# Minibinder variants against spinach oxygen-evolving enhancer protein 3

The target is chloroplastic oxygen-evolving enhancer protein 3 from Spinacia oleracea.

Target sequence: EARPIVVGPPPPLSGGLPGTENSDQARDGTLPYTKDRFYLQPLPPTEAAQRAKVSASEILNVKQFIDRKAWPSLQNDLRLRASYLRYDLKTVISAKPKDEKKSLQELTSKLFSSIDNLDHAAKIKSPTEAEKYYGQTVSNINEVLAKLG

Starting binder sequence: SKFIKNIKKYQKMIEILQKEIVIAKKKFLYKKKEGSKGAMDAEFILDFLQNQKKNDEDQMIDQIEEYLQ

Predicted complex (target, then binder):
């Protein structure tokens, strides 16, 4: 039997120079989540779609990190939420008829490509690229969510 | 110094994560080859560990860049 997985905020970042968000302290907060619970609760497709919508909404909230130029927080939160979203979308896709499956797979691939580009924008600390790829990520999220119902 | 202690802390965490990633990757590849339903769970665990390692690596690089500037 599997327990529900809590979808919460990423742990706070740690370390770095005073006044920066470059930190490794966040790992202490995530380690208990992964240590003896290296699993994401499998959900039926309908519930997986609902959790995917939650994860997608949390990805939209990374806008706050772009505005504050909190690049490590953006990377941490984006990477976590993308992992949850990828898992749930695979569940939903596996339950689709073959032709619908291909359409959703293509939209999902496009979404994760824009997420990867946004992550890269944060890595190079470019506000201009982050705004661009955030916009693409929002658009791609909306297309995927429309397919979830 | 404080800087060197911080870098060694990141390097230690990255080393631990790399060992865990090797184990998780073997589990994922085995379950994927087996065709078992556990392959998706193993993939999520691998993804999570790889993301945590990327986080630590990027933060370590950021600290080095800040120190040099």

Every structure and outcome here is a computed prediction rather than a laboratory measurement.

## 1. Asn51→Gly and Asn55→Thr

Together, Asn51→Gly and Asn55→Thr in the binder's second helix are predicted to weaken binding. Glycine loses Asn51's hydrogen bonds to target Ser83 and the Arg79 backbone, and may also loosen the helix. Threonine keeps a hydrogen bond to target Arg79 but loses the one to Asn76. The starting design remains the template, the best design so far, on which each variant is built and judged.

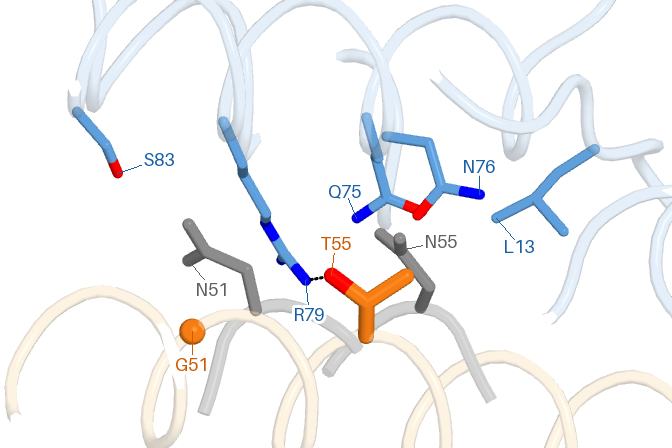
Asn51→Gly and Asn55→Thr, with old side chains gray, new ones orange, and target residues including Asn76, Arg79 and Ser83 blue. Dashes in these pictures mark polar contacts in a single prediction; the description keeps to bonds found in a majority of the models.

## 2. Phe44→Asn

The Phe44→Asn variant is predicted to bind worse and is dropped. The phenyl ring lies against target Tyr39, Leu40, Ser83, Tyr84 and Tyr87, whereas asparagine reaches only Tyr87 and the binder docks differently. A small polar group probably cannot cover this largely hydrophobic patch.

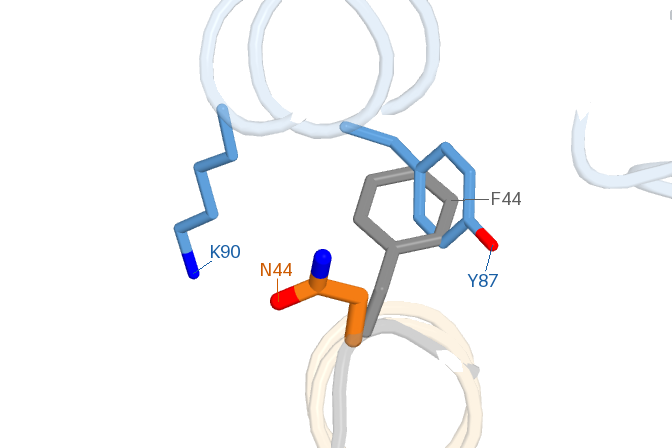
Phe44→Asn near target Tyr87 and Lys90, with the old binder overlaid on the new pose.

## 3. Asp56→Gln and Ile61→Glu

Pairing Asp56→Gln with Ile61→Glu is expected to help. Position 56 gives up a salt bridge to target Arg27, while position 61, previously without a stable partner, forms one with target Lys123. An acid plausibly suits this basic part of the target, though neither mutation is tested alone. Both enter the template.

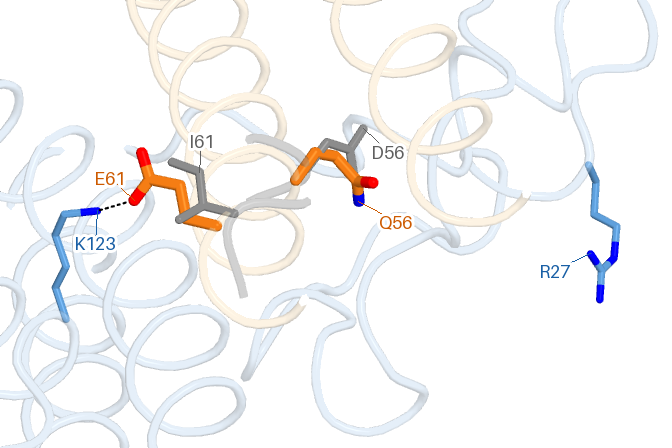
Asp56→Gln and Ile61→Glu with target Arg27 and Lys123.

## 4. Phe48→Ile

Phe48→Ile is predicted to strengthen binding and is carried forward. Both side chains rest against target Phe38, so the contacts do not explain the gain. The binder shifts, and the smaller hydrophobic group may let the middle of its second helix settle more comfortably.

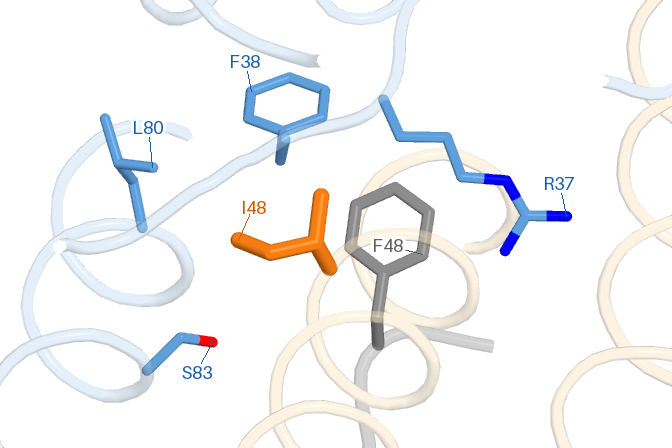
Phe48→Ile with target Arg37, Phe38, Leu80 and Ser83.

## 5. Met40→Tyr and Gln63→Phe

Combining Met40→Tyr and Gln63→Phe is expected to hurt, so neither is kept. Tyrosine retains methionine's contacts with target Tyr87 and Lys90 but trades Thr91 for Ser94. Phe63 only grazes target Glu21, where glutamine had no lasting contact. Flexible methionine may fit better than a rigid ring, but either mutation could be responsible.

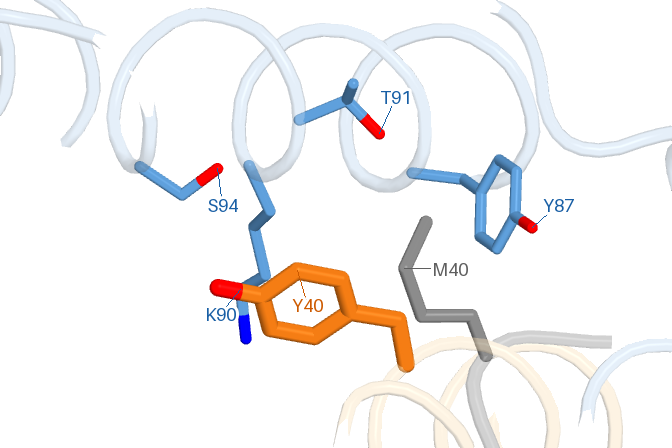
Met40→Tyr with target Tyr87, Lys90, Thr91 and Ser94.

## 6. Glu66→Lys

Glu66→Lys is predicted, with some doubt, to weaken binding, and the template stands. Neither residue, near the binder's C-terminus, holds on to the target. The binder's first helix moves against target Arg3 and Ile5, but no direct contact accounts for the likely cost of this charge reversal.

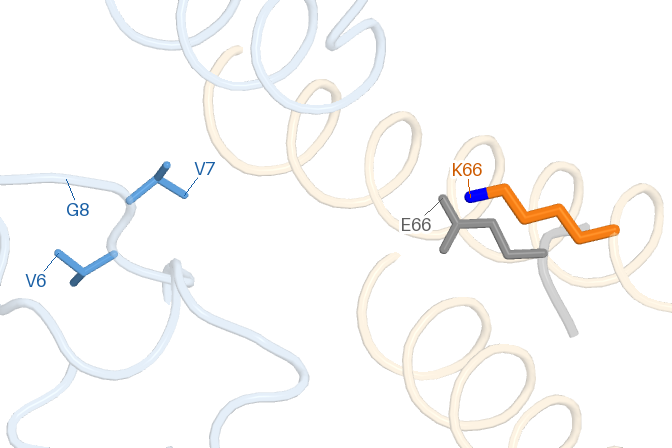
Glu66→Lys with target Val6, Val7 and Gly8.

## 7. Tyr10→Lys and Asn55→Thr

With Tyr10→Lys and Asn55→Thr, the design is predicted to bind worse, and both are discarded. Position 10, in the first helix, has no stable target contact before or after. Thr55 again keeps the hydrogen bond to target Arg79 and loses Asn76, making it the likelier cause, although this pair cannot establish that.

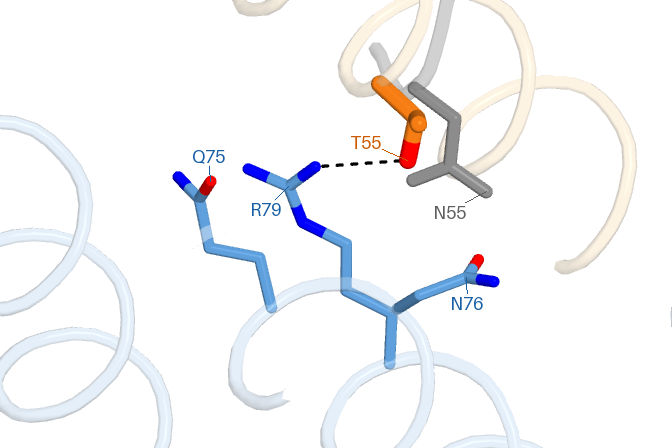
Asn55→Thr with target Gln75, Asn76 and Arg79.

## 8. Lys2→Val

Lys2→Val is expected to hurt and is left out. Neither side chain engages the target from this N-terminal position. The binder shifts and its Asp47 loses a hydrogen bond to target Ser83, but the contacts give no clear reason why so distant a mutation matters.

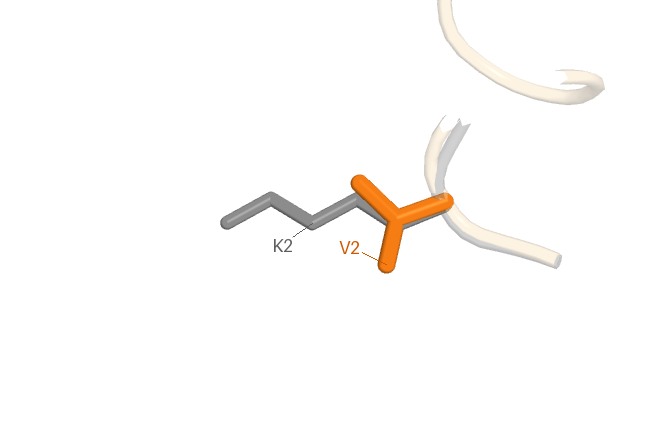
Lys2→Val with the old binder overlaid on the new pose and no target residue near enough to draw.

## 9. Asn55→Thr

On its own, Asn55→Thr is predicted to weaken binding. The hydrogen bond to target Arg79 survives, but both bonding and packing with Asn76 disappear, and the binder adopts a different pose. Asparagine's amide apparently bridges two partners that the shorter, branched threonine cannot span. The template keeps Asn55.

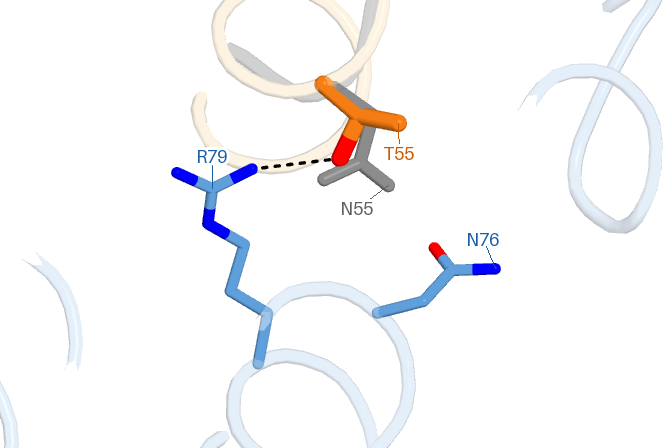
Asn55→Thr near target Asn76 and Arg79, with the old binder overlaid on the new pose.

## 10. Asp41→Lys

Asp41→Lys leaves predicted binding about the same and is not adopted. Aspartate's hydrogen bond to target Tyr87 gives way to lysine packing against target Pro11. Since reversing the charge is tolerated, this position seems not to need an acid.

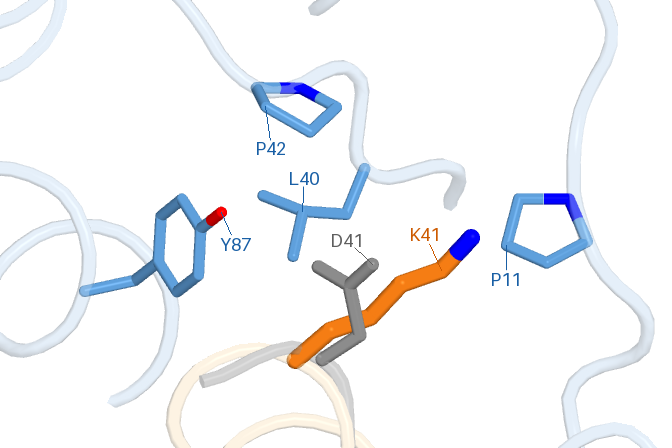
Asp41→Lys with target Pro11, Leu40, Pro42 and Tyr87.

## 11. Asp47→Tyr and Gln52→Asn

The variant carrying Asp47→Tyr and Gln52→Asn is predicted to bind far worse and is dropped. Tyrosine leans on target Arg86, replacing aspartate's salt bridge to that residue and its hydrogen bond to Ser83. Position 52 moves from brushing target Leu17 and Glu21 to contacting Thr30. The ring's bulk may displace the helix, but the two mutations' effects cannot be separated.

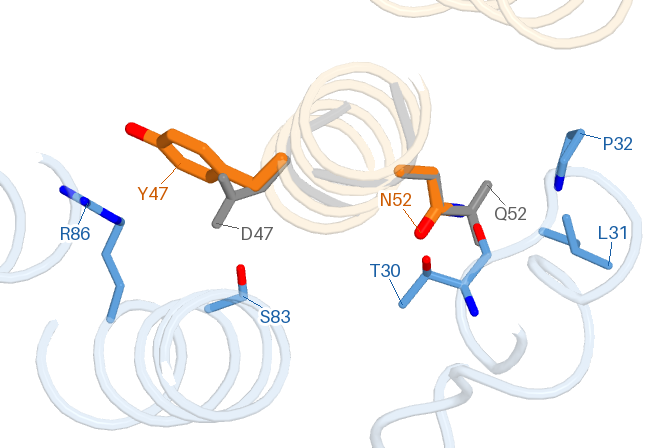
Asp47→Tyr and Gln52→Asn near target Thr30, Ser83 and Arg86, with the old binder overlaid on the new pose.

## 12. Ile23→Trp and Phe44→Val

Ile23→Trp with Phe44→Val is expected to hurt greatly, and the template is unchanged. The variant cannot be placed reliably on the target, so its contacts are unknown. In the template, Ile23 has no steady partner, while Phe44 touches target Phe38, Leu40, Ser83, Tyr84 and Tyr87. Losing that ring is a plausible cause, as in variant 2, though tryptophan may contribute.

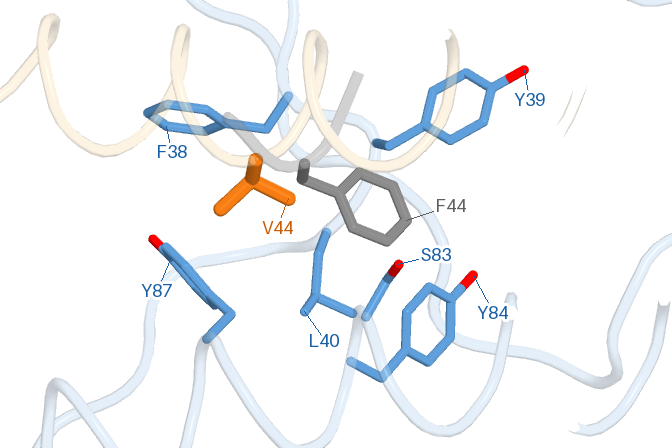
Phe44→Val with target Phe38, Leu40, Ser83, Tyr84 and Tyr87.

## 13. Asp41→Leu

Asp41→Leu is predicted to strengthen binding slightly and joins the template. Leucine exchanges the hydrogen bond to target Tyr87 for packing against Glu21, Asn22, Ser23, Ala26 and Tyr87. As the pose adjusts, binder Met13 and Glu20 meet target Tyr33, and binder Ile48 reaches target Ser83. The broader packing may just outweigh the lost bond.

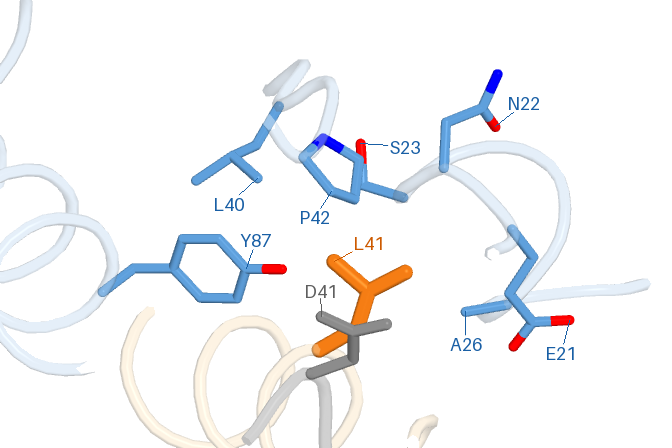
Asp41→Leu with target Glu21, Asn22, Ser23, Ala26 and Tyr87.

## 14. Gln52→Arg

Gln52→Arg is expected to make little difference and is not retained. Glutamine lies against target Tyr33 and Phe38, whereas arginine hydrogen-bonds to the backbone of target Ala26. The first helix trades contacts at target Leu31 and Tyr33 for others at Gly16 and Pro18, perhaps an even exchange.

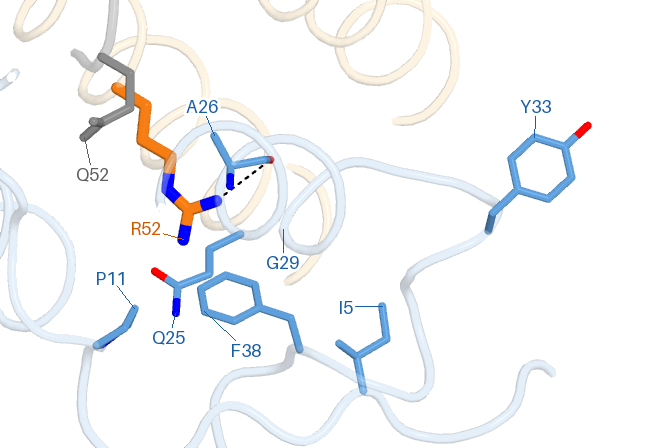
Gln52→Arg with target Ala26, Tyr33 and Phe38.

## 15. Lys27→Glu

Predicted binding hardly changes with Lys27→Glu, so the template keeps lysine. This first-helix position loses a salt bridge to target Asp28 and a hydrogen bond to Thr30, and instead touches Gly16 and bonds to Thr20. The helix seems able to find alternative partners along the target's N-terminal stretch.

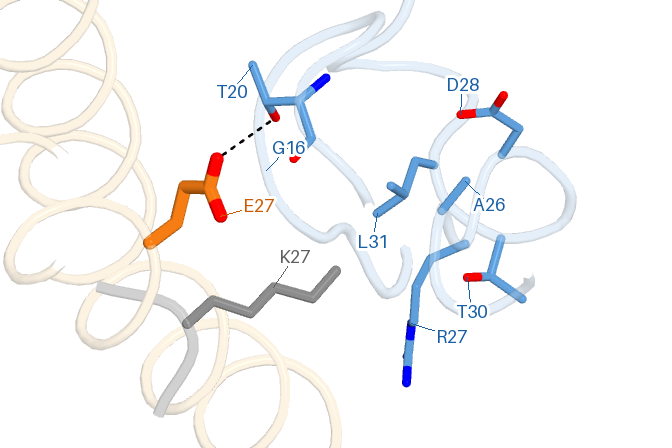
Lys27→Glu with target Gly16, Thr20, Asp28 and Thr30.

## 16. Gln52→Val

The Gln52→Val variant is predicted to bind about as well as the template and is set aside. Valine preserves packing with target Tyr33 and Phe38 and adds Ile5. Glutamine's amide therefore appears dispensable, and the extra hydrophobic contact brings no evident gain.

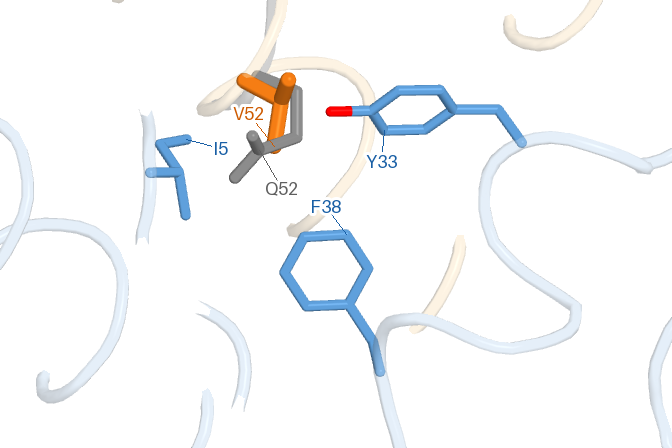
Gln52→Val with target Ile5, Tyr33 and Phe38.

## 17. Asp47→Leu

Asp47→Leu is expected to be roughly neutral and is not carried forward. Leucine only skims target Arg86, losing both that salt bridge and the hydrogen bond to Ser83. Those bonds thus seem unnecessary, which suggests that variant 11 suffers from tyrosine's bulk, from Asn52, or from their combination.

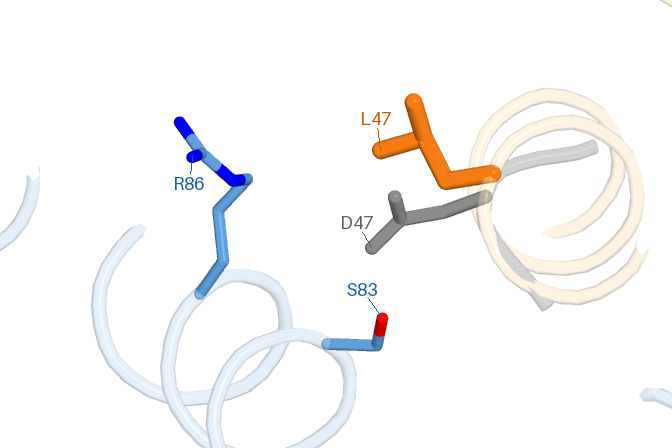
Asp47→Leu with target Ser83 and Arg86.

## 18. Leu41→Gln

Leu41→Gln has little predicted effect on binding, and leucine stays. Glutamine gives up the packing around target Ser23, instead touching Tyr39 and hydrogen-bonding to Tyr87 and the Leu40 backbone. Polar and nonpolar side chains apparently find comparable arrangements here.

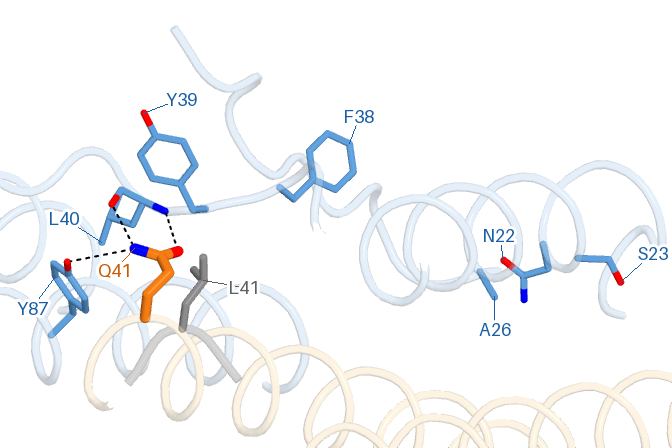
Leu41→Gln with target Ser23, Tyr39, Leu40 and Tyr87.

## The final template and what the target favors

The best design is variant 13, which carries Asp41→Leu, Phe48→Ile, Asp56→Gln and Ile61→Glu. Its interface is modelled confidently, and it is predicted to bind far better than the start.

Final binder sequence: SKFIKNIKKYQKMIEILQKEIVIAKKKFLYKKKEGSKGAMLAEFILDILQNQKKNQEDQMEDQIEEYLQ

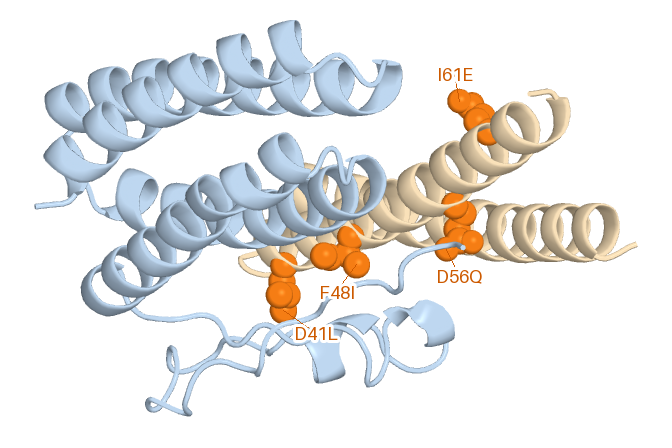
The final complex, with the target pale blue, the binder pale orange and side chains that differ from the start as orange spheres.

The predictions favor an interface carried by the binder's second helix. Its hydrophobic center has Phe44 against target Leu40, Tyr84 and Tyr87, isoleucine in preference to phenylalanine at position 48 beside target Phe38, and Met40 against target Tyr87 and Lys90. Further along, the amides of binder Asn51 and Asn55 hydrogen-bond to target Asn76, Arg79 and Ser83. Binder acids Asp58, Glu61 and Asp62 then meet the basic patch of target Arg79, Lys123 and Lys125.

Binder positions 27, 41, 47 and 52 each accept quite different side chains, with leucine slightly preferred over aspartate at 41, so a modelled salt bridge or hydrogen bond is not always essential. The predictions argue against shrinking Phe44 or placing threonine at 55 and, less certainly because the mutations come in pairs, against glycine at 51 or tyrosine at 40 or 47. They also favor keeping binder Lys2 and probably Glu66, even though neither has a steady target contact.